# Mutations in an antibody Fv designed against a PadR family regulator

The target is a PadR family transcriptional regulator from Thermoprotei, and the sequence used may represent a single domain of it.

Target sequence: MSRAYRRLVRKLTVEVLWLYVAKVIADSGPMRAYDIRKAIEARFGFRPRAMTVYTVVYRMVREGLLQPVRVGDSTVYSLTELGRRELEAALEYLKRVVLGLSSGSGGPSP

The starting antibody Fv has these sequences: VH: QVQLQQSGPGLVKPSGTLSLTCAVSGASLSDPAQWSWVRQSPGRGLEWIGGIFAGEVTVYSPSLKSRVTMSVDQPKNQFSLHLTSVTAADTAVYYCARFSDDDHYWGQGTLVTVSS VL: DIQLTQSPSSLSVSVGDRVTITCRASQAILDDLAWYQQKPGKAPKLLLYAVDKLQSGVPSRFSGSGSGTDFTLTISSLQPEDFATYYCQHLGPRTFFGGGTKVEIK

Structure prediction before any mutation:
């Protein structure tokens, strides 16, 4: 694969990691920050760096996309209503980008 | 290179407040890392006090949470520790540290003695 | 929270010996395990991160292995400068340290 293609993969995975965090929580329910890294690897086939995952999770809490919930001695993170809306909006935006890029002559574009 | 330089008084009276500052060079507090305070005493070994993630979010040790605050001065690239209501049990060498995925850096250490 | 139990707590050994130190976690962890060396009066020095990744400038006689709950630091042939205390560390959302293993001259 070309250098440009590898940059695309990086930009659409680790550089927008919040999408993958939101998606695994939306689909599997609340989980610890520690377990999110494992879930992303299992679902999407790439291994994000641990400190990057923790940092993204904590930023998402600060931005109101996740909320911490105490379970025993552990904290799990659940997706807020804002987080759910932002994930849906992001996925819809990505659909429009893909449709626009994959349209040939005579096809629709976003 | 990343360097962590500690400052603050090494002597604190009982019931007072322990205050230490860690000045960081060669890295930004915004980097994906845990910026931590750790203490070491003969009876307790290495004990994590708390950490600030990417200079934004702070997590404290449950055993110290009621007495500890940590803060960030982003313009100075510094982070600080405040431990209130100290007793002789808080006498230890205090370290600041940076823990990232593949780099760990420690300050020089500060012996803080709580004396009556 | 995770407890790390190191064994042994101390070791009397000779230069040239193979040294093995274990770290057991109270629950399974991923690859967020590091090993440190500490000499009296000094800050801990990172030897290995991510279980088995050697830090720059650390001699290749140091190696790490393990997964799940059981992790090992190995020194293949002990050198005079390796007499020190060794700690394992789990670097998660919170950080935990093992109790240490003092490696001393026989």
């Amino acid at each position: 694969m070309s250098r440009a293609y590898r940059r695309l993969v990086r930009k659409l995975t680790v550089e927008v990691l919040w999408l993958y965090v939101a998606k695994v929580i939306a689909d599997s329910g609340p989980m610890r920050a520690y377990d999110i890294r494992k879930a992303i690897e299992a679902r999407f086939g790439f291994r994000p760096r641990a400190m990057t995952v923790y940092t993204v999770v904590y930023r998402m809490v600060r931005e109101g996309l996740l909320q911490p919930v105490r379970v025993g001695d552990s904290t799990v993170y659940s997706l807020t209503e804002l987080g759910r809306r932002e994930l849906e909006a992001a996925l819809e935006y990505l659909k429009r980008v893909v449709l626009g890029l994959s349209s040939g002559s005579g096809g629709p574009s976003p | 290179q990343v360097q962590l330089q500690q400052s603050g008084p090494g002597l604190v009276k009982p019931s007072g407040t322990l205050s230490l500052t860690c000045a960081v060079s060669g890295a930004s507090l915004s980097d994906p890392a845990q910026w931590s305070w750790v203490r070491q005493s003969p009876g307790r070994g290495l004990e994590w006090i708390g950490g600030i993630f990417a200079g934004e979010v702070t997590v404290y040790s449950p055993s110290l949470k009621s007495r500890v605050t940590m803060s960030v001065d982003q313009p100075k690239n510094q982070f600080s520790l405040h431990l209130t209501s100290v007793t002789a049990a808080d006498t230890a060498v205090y370290y600041c540290a940076r823990f990232s995925d593949d780099d760990h850096y420690w300050g020089q250490g500060t012996l803080v003695t709580v004396s009556s | 929270d995770i407890q790390l139990t190191q064994s042994p707590s101390s070791l009397s050994v000779s230069v040239g010996d193979r040294v093995t130190i274990t770290c057991r976690a109270s629950q399974a962890i991923l690859d967020d395990l590091a090993w440190y060396q500490q000499k009296p009066g000094k800050a801990p020095k990172l030897l290995l991160y991510a279980v088995d990744k050697l830090q720059s400038g650390v001699p290749s006689r140091f190696s790490g292995s393990g997964s799940g709950t059981d992790f090992t630091l190995t020194i293949s042939s002990l050198q005079p400068e390796d007499f020190a205390t060794y700690y394992c560390q789990h670097l998660g959302p919170r950080t935990f340290f093992g109790g240490g293993t003092k490696v001393e001259i026989k």

The site is largely helical, with Tyr34, Met51, Tyr54 and Tyr58 forming an apolar and aromatic surface amid basic residues such as Arg37, Arg49, Arg59 and Arg62. Target residues carry no prefix, while H: and L: mark the binder's heavy and light chains, each numbered sequentially rather than by an antibody scheme. All structures and binding outcomes here are computed, and none has been measured.

## Round 1: H:F53M + L:G92S

For H:F53M + L:G92S, the predicted verdict is neutral. In CDR-H2, methionine covers Met51, Tyr54 and Tyr58 just as H:Phe53 does, suggesting that apolar bulk can substitute for the ring. L:Ser92 in CDR-L3, like the glycine, only grazes the target. The starting design remains the running best.

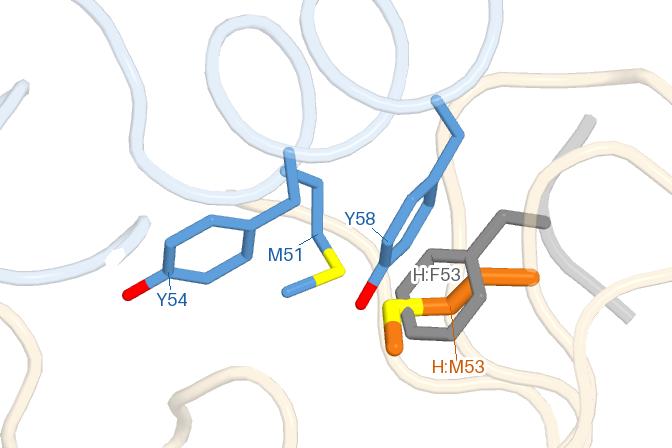
H:F53M beside Met51, Tyr54 and Tyr58, with the old side chain gray, the new one orange and target residues blue. Dashes in these pictures mark polar contacts in a single prediction; a bond that most other predictions lack is treated as absent in the text.

## Round 2: H:P32H + H:D101I

In the H:P32H + H:D101I variant, predicted recognition of the target is far poorer. H:Pro32 in CDR-H1 is peripheral, but H:Asp101 in CDR-H3 forms a salt bridge with Arg49 and hydrogen bonds to the backbone of Ala50 and Met51. An isoleucine side chain can do neither, a plausible cause, although the variant yields no reliable binding pose and the histidine may contribute. Both mutations are discarded.

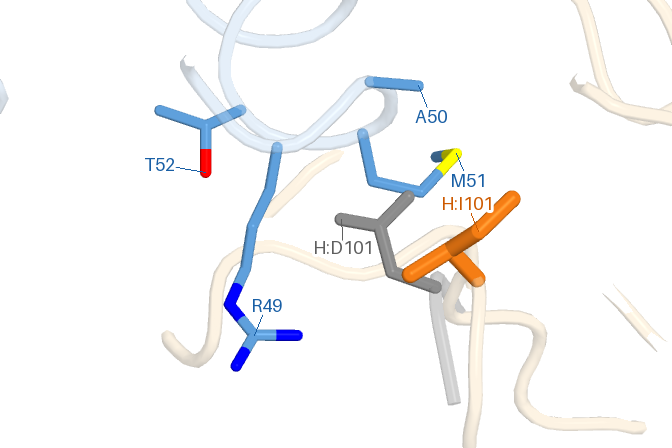
H:D101I with Arg49, Ala50, Met51 and Thr52.

## Round 3: H:F99N + L:P93T

Owing to H:F99N + L:P93T, the modelled complex weakens. L:Pro93 in CDR-L3 rests against Tyr34 and Tyr54, whereas threonine keeps only Tyr54. Position H:99 in CDR-H3 brushes Met51 with either side chain. The salt bridge from H:Asp101 to Arg49 and the backbone hydrogen bond from L:Leu30 to Tyr34 also disappear, so the effect seems to spread beyond the mutated sites. Neither change is kept.

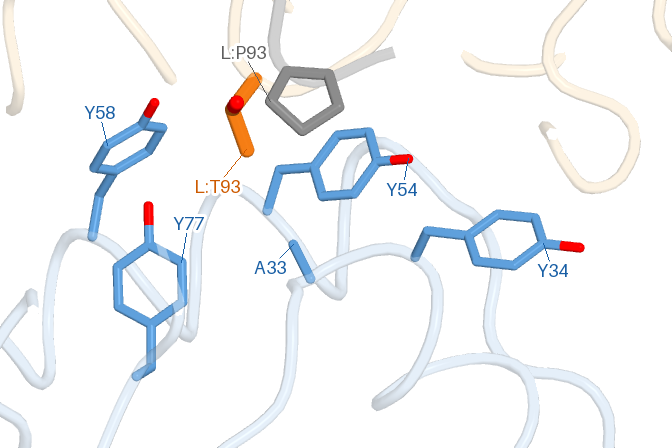
L:P93T among Ala33, Tyr34, Tyr54, Tyr58 and Tyr77.

## Round 4: H:E56D + L:H90L

H:E56D + L:H90L is flagged as a predicted affinity gain. H:Glu56 in CDR-H2 pairs with Arg59 and Arg62, while the shorter aspartate holds only Arg62, and leucine at L:90 in CDR-L3 gives up the histidine's contact with Tyr34. These local losses do not explain the improvement. New hydrogen bonds, from the H:Ala54 backbone to Arg62 and from H:Asp101 to Thr52, may reflect better seating, although H:Asp101 loses its salt bridge. The variant becomes the running best.

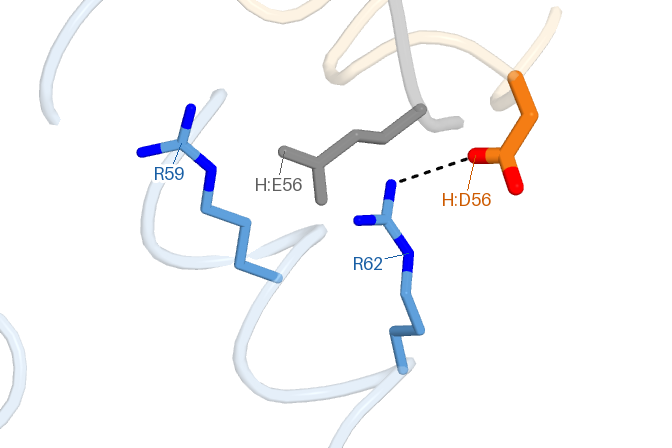
H:E56D with Arg59 and Arg62.

## Round 5: H:P32A + H:V57Y

The H:P32A + H:V57Y variant should bind more tightly than the running best, by prediction. H:Ala32 settles against Thr55, which proline only skims. In CDR-H2, tyrosine retains the contact of H:Val57 with Tyr58, extends to Val61 and hydrogen bonds to Tyr77. Either change could help by filling space at the interface, and both are carried forward.

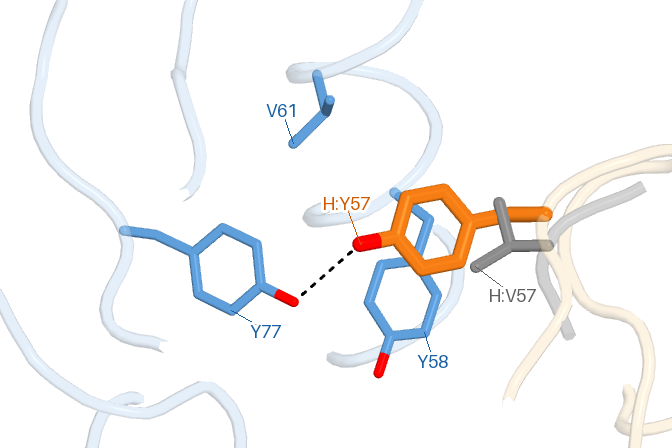
H:V57Y with Tyr58, Val61 and Tyr77.

## Round 6: H:A54S + L:P93I

The computed verdict on H:A54S + L:P93I is a loss. Position H:54 in CDR-H2 bonds to Arg62 through its backbone, and serine preserves this without adding anything. L:Ile93 touches Tyr54 but leaves Tyr34, as threonine does, so greater hydrophobicity alone does not appear to replace proline's fit. The pair is set aside.

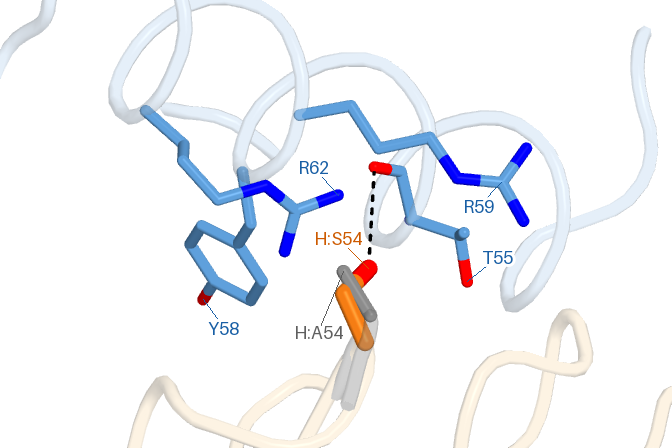
H:A54S near Thr55, Tyr58, Arg59 and Arg62.

## Round 7: H:V59Y + L:L91H

With H:V59Y + L:L91H, recognition is predicted to be poorer. H:Val59 in CDR-H2 just reaches Tyr58, whereas tyrosine lies against it and hydrogen bonds to Tyr58 and Tyr77. Against these additions, L:Pro93 loses Tyr34, and the CDR-L3 contact with Met51 passes from L:Leu91 to a more polar histidine, which may suit methionine less well. The running best is unchanged.

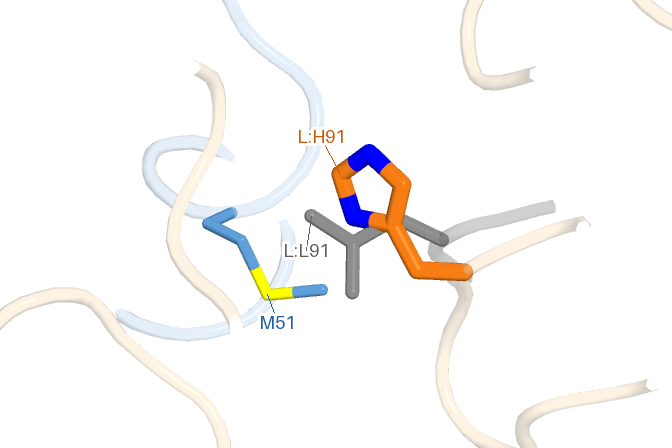
L:L91H beside Met51.

## Round 8: H:A32L + H:F53G

H:A32L + H:F53G weakens the predicted complex. Leucine at H:32 adds Thr52 to the Thr55 contact, but glycine abandons the whole patch of Met51, Tyr54 and Tyr58 covered by H:Phe53. Backbone hydrogen bonds to Arg59 and Arg62 also vanish, although H:Asp56 gains a salt bridge to Arg59. Since methionine is tolerated at H:53, lost apolar bulk is a likely cause. Both mutations are dropped.

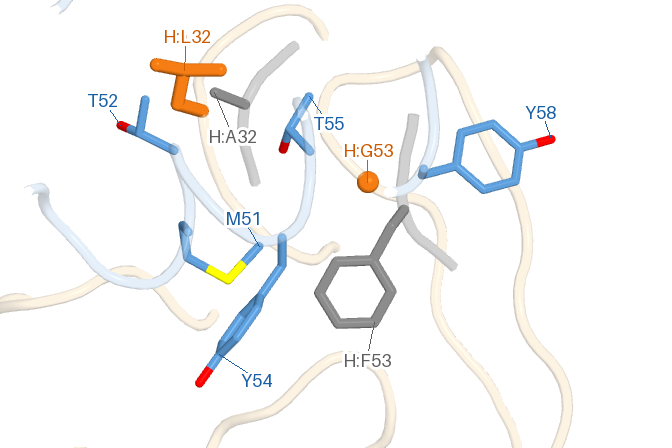
H:A32L + H:F53G with Met51, Thr52, Tyr54, Thr55 and Tyr58.

## Round 9: H:Y57I + L:D32Q

The flag on H:Y57I + L:D32Q is a computed gain in affinity. Isoleucine relinquishes Val61 and Tyr77 and lies along Tyr58, Arg59 and Arg62, plausibly using the arginines' aliphatic stems. In CDR-L1, L:Gln32 trades the aspartate's salt bridge with Arg37 for contact with Ala50. H:Asp56 now pairs with both Arg59 and Arg62 as backbone bonds to them lapse, H:Val59 meets Tyr58, and L:Asp1 forms a backbone hydrogen bond with Asp73. The benefit may come from this wider resettling, and the pair joins the running best.

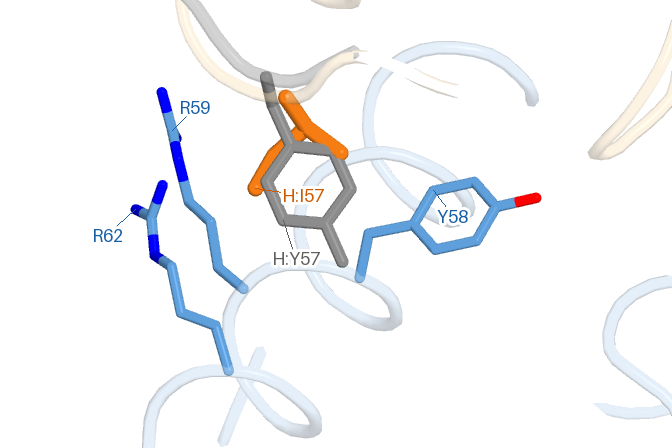
H:Y57I with Tyr58, Arg59 and Arg62, the old binder superposed on the new pose.

## Round 10: L:L90H + L:P93M

The L:L90H + L:P93M variant is expected to bind about as well as the running best. There, L:Leu90 now touches Tyr34, and L:Pro93 contacts Tyr34, Tyr54 and Tyr58 while its backbone bonds to Tyr58. Both replacements lose Tyr34, but methionine keeps the rest and reaches Ala33, Val57 and Tyr77, which may compensate. The variant is not adopted.

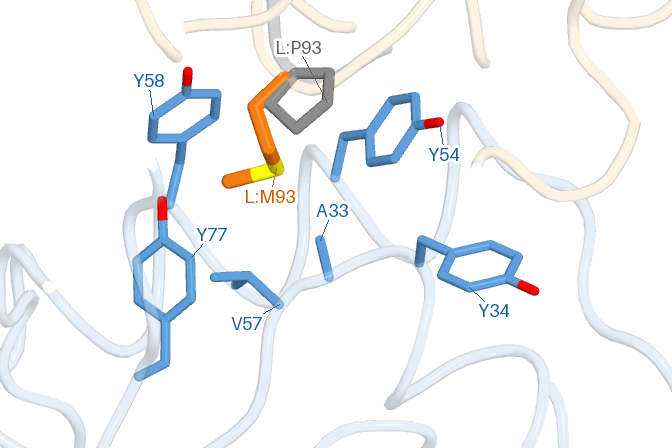
L:P93M among Ala33, Tyr34, Tyr54, Val57, Tyr58 and Tyr77.

## Round 11: L:Q27Y + L:A28Q

For L:Q27Y + L:A28Q, the modelled verdict is a loss. In CDR-L1, L:Gln27 hydrogen bonds to Arg32 and Ser74, and the L:Ala28 backbone also bonds to Arg32. Tyrosine instead leans on Arg32 and Asp35, bonding to the latter, while L:Gln28 merely brushes Lys38. The original polar network seems the better match, and the variant also loses the salt bridge from H:Asp56 to Arg59. The original residues stay.

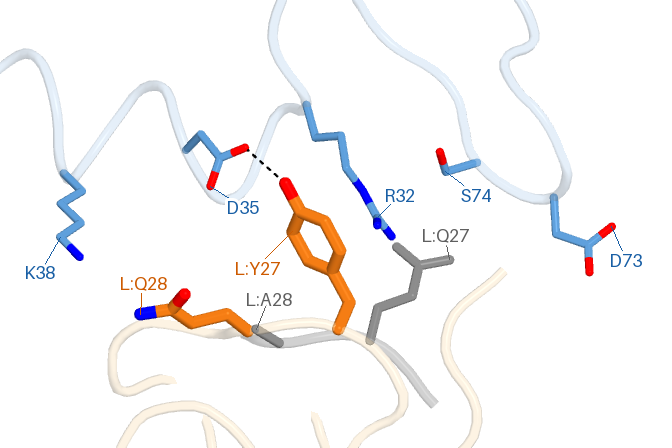
L:Q27Y + L:A28Q with Arg32, Asp35, Lys38, Asp73 and Ser74.

## Round 12: L:L90H + L:P93V

In the L:L90H + L:P93V variant, computed recognition is poorer. L:His90 again makes no lasting contact, and valine retains only Tyr54, while H:Ile57 slips off Arg59 and Arg62. This variant differs from that of round 10 only at L:93, so methionine is favored over valine in this background, perhaps because a short, branched side chain cannot span the tyrosines. The pair is rejected.

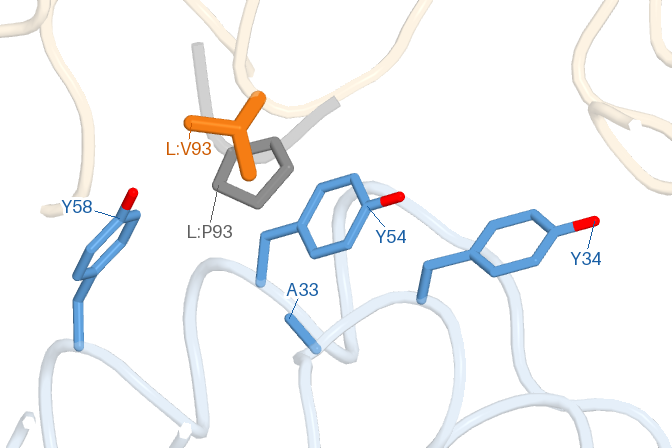
L:P93V with Ala33, Tyr34, Tyr54 and Tyr58.

## Round 13: H:V59H + L:F96R

Owing to H:V59H + L:F96R, the complex is predicted to weaken greatly. Histidine keeps the valine's contact with Tyr58, arginine loses the faint touch of L:Phe96 (CDR-L3) on Tyr34, and H:Ile57 leaves Arg62. Such modest changes do not account for so large a drop. A positive charge may be unwelcome near this basic site, or may disturb the Fv itself. Neither mutation is retained.

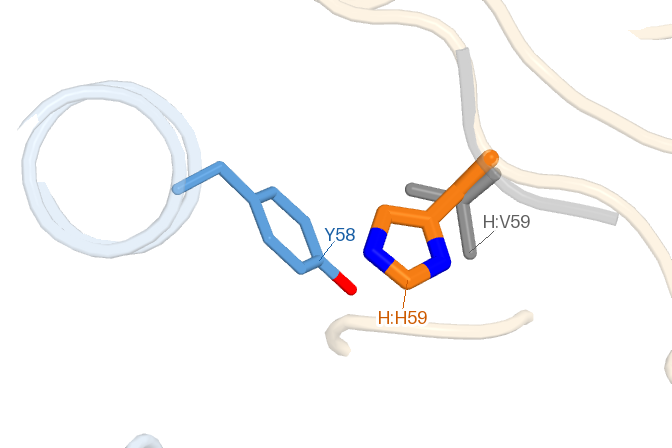
H:V59H beside Tyr58.

## Round 14: H:I57V + L:G92T

H:I57V + L:G92T is flagged as a predicted affinity loss. The smaller valine keeps Tyr58 but no longer reaches Arg59 or Arg62, and the salt bridge from H:Asp56 to Arg59 goes too. L:Thr92 presses on Tyr34, which glycine hardly meets. Added light-chain contacts with Arg47 and Asp73 suggest a shifted pose that costs the heavy chain some grip. The running best stands.

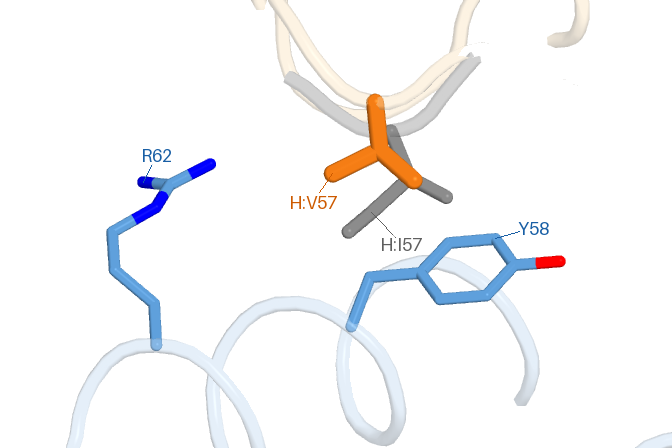
H:I57V with Tyr58 and Arg62, the old binder superposed on the new pose.

## Round 15: H:I57V + L:L30F

The H:I57V + L:L30F variant should match the running best in predicted binding. Valine again contacts only Tyr58, and phenylalanine in CDR-L1 lies against Arg37 and Lys38 as L:Leu30 does. Comparison with round 14 implies either that L:Thr92 is costly or that L:Phe30 offsets a cost of valine. Nothing is carried forward.

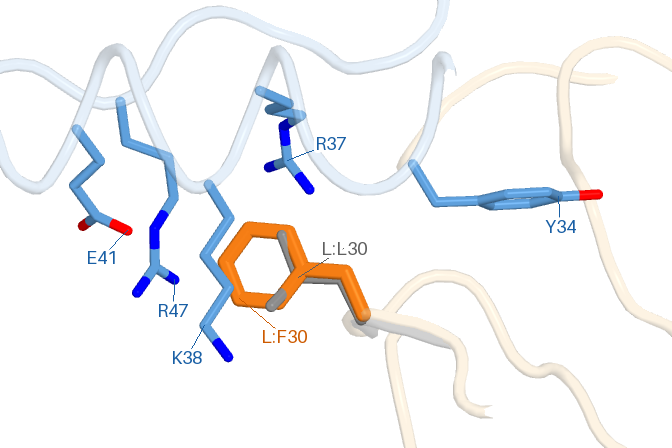
L:L30F near Tyr34, Arg37, Lys38, Glu41 and Arg47.

## Round 16: H:D56Y + H:I57P

The predicted verdict on H:D56Y + H:I57P is a large loss. Tyrosine rests on Arg62 but cannot replace the salt bridges of H:Asp56 to Arg59 and Arg62. Proline forfeits all the contacts of H:Ile57 and may distort the backbone. CDR-H2 thus loses charge pairing and packing together, and their shares cannot be separated. Both mutations are discarded.

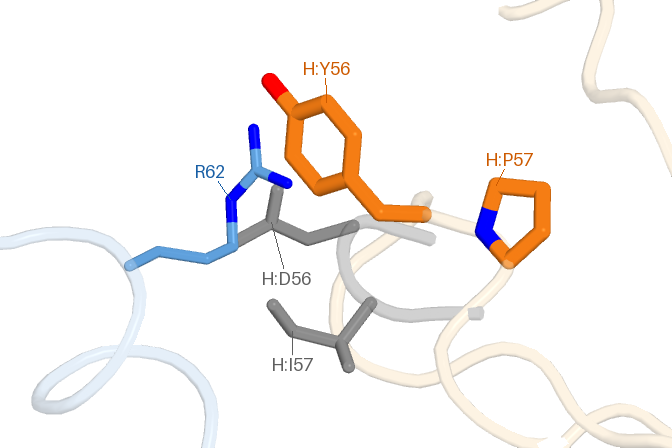
H:D56Y + H:I57P with Arg62, the old binder superposed on the new pose.

## Round 17: H:V59Y + L:P93V

With H:V59Y + L:P93V, modelled recognition is far poorer. H:Tyr59 only grazes Tyr58 and Tyr77, without the hydrogen bonds of round 7, and L:Val93 keeps Tyr54 alone. H:Ile57 leaves both arginines, and H:Asp56 releases Arg59. Both mutated positions normally contact Tyr58, so loosening them together may undermine the surrounding interface. The running best is retained.

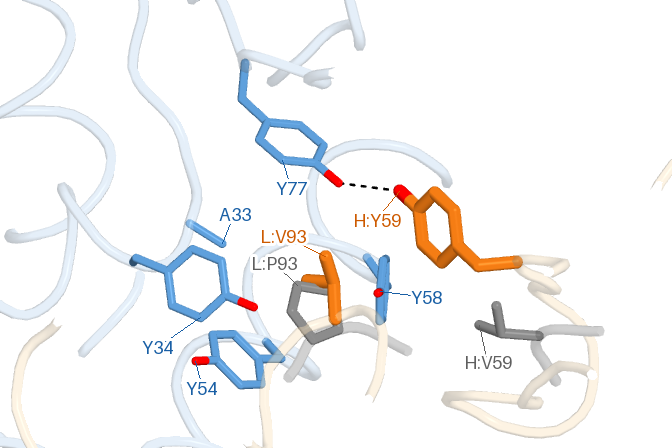
H:V59Y + L:P93V with Ala33, Tyr34, Tyr54, Tyr58 and Tyr77.

## Round 18: L:I29A + L:P93V

L:I29A + L:P93V weakens the computed complex. Alanine in CDR-L1 removes the slight contact of L:Ile29 with Tyr34. Here L:Val93 preserves Tyr54, Tyr58 and the backbone hydrogen bond, yet it still misses Tyr34, as does L:Leu90. Uncovering this tyrosine may outweigh a new salt bridge from H:Asp101 to Arg37. The pair is not kept.

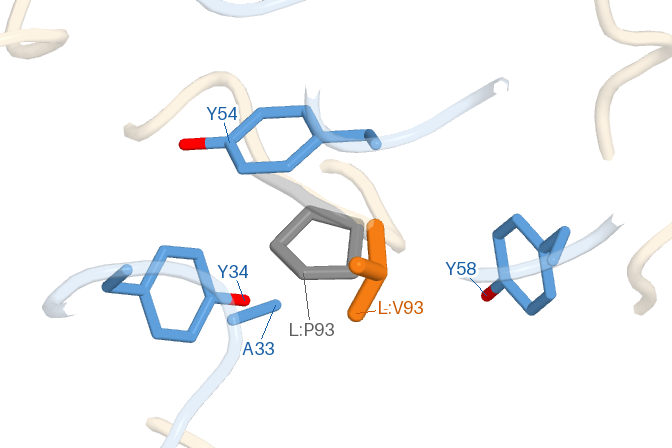
L:P93V with Ala33, Tyr34, Tyr54 and Tyr58.

## The design carrying H:P32A + H:E56D + H:V57I + L:D32Q + L:H90L

The overall best is the round 9 design, which has a confidently modelled interface and is predicted to bind far better than the start. Its mutations entered in pairs, so none can take individual credit.

Final sequences: VH: QVQLQQSGPGLVKPSGTLSLTCAVSGASLSDAAQWSWVRQSPGRGLEWIGGIFAGDITVYSPSLKSRVTMSVDQPKNQFSLHLTSVTAADTAVYYCARFSDDDHYWGQGTLVTVSS VL: DIQLTQSPSSLSVSVGDRVTITCRASQAILDQLAWYQQKPGKAPKLLLYAVDKLQSGVPSRFSGSGSGTDFTLTISSLQPEDFATYYCQLLGPRTFFGGGTKVEIK

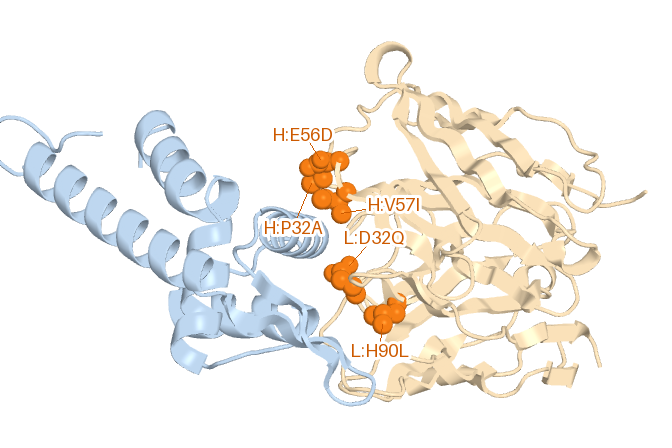
The final complex, with the target pale blue, the binder pale orange and side chains that differ from the start as orange spheres.

The predictions favor a binder that covers Tyr34, Met51, Tyr54 and Tyr58 with apolar side chains. That means phenylalanine or methionine at H:53, leucine at L:91, and proline at L:93, where methionine is the only replacement tolerated. Isoleucine at H:57 and valine at H:59 complete the packing around Tyr58, while leucine or phenylalanine at L:30 lies against Arg37 and Lys38.

Around this core, the models favor acidic and polar partners for the arginines: H:Asp56 for Arg59 and Arg62, H:Asp102 for Arg49, L:Asp31 for Arg37 and Arg47, and L:Gln27 for Arg32. H:Asp101 adds hydrogen bonds to the backbone of Ala50 and Met51. Not every acid is required, since the best design does without L:Asp32.

With the caveat that each was tested alongside another mutation, the predictions argue against threonine, isoleucine or valine at L:93, glycine at H:53, proline at H:57, aromatic rings at H:59, arginine at L:96, and uncharged replacements for H:Asp56 or H:Asp101.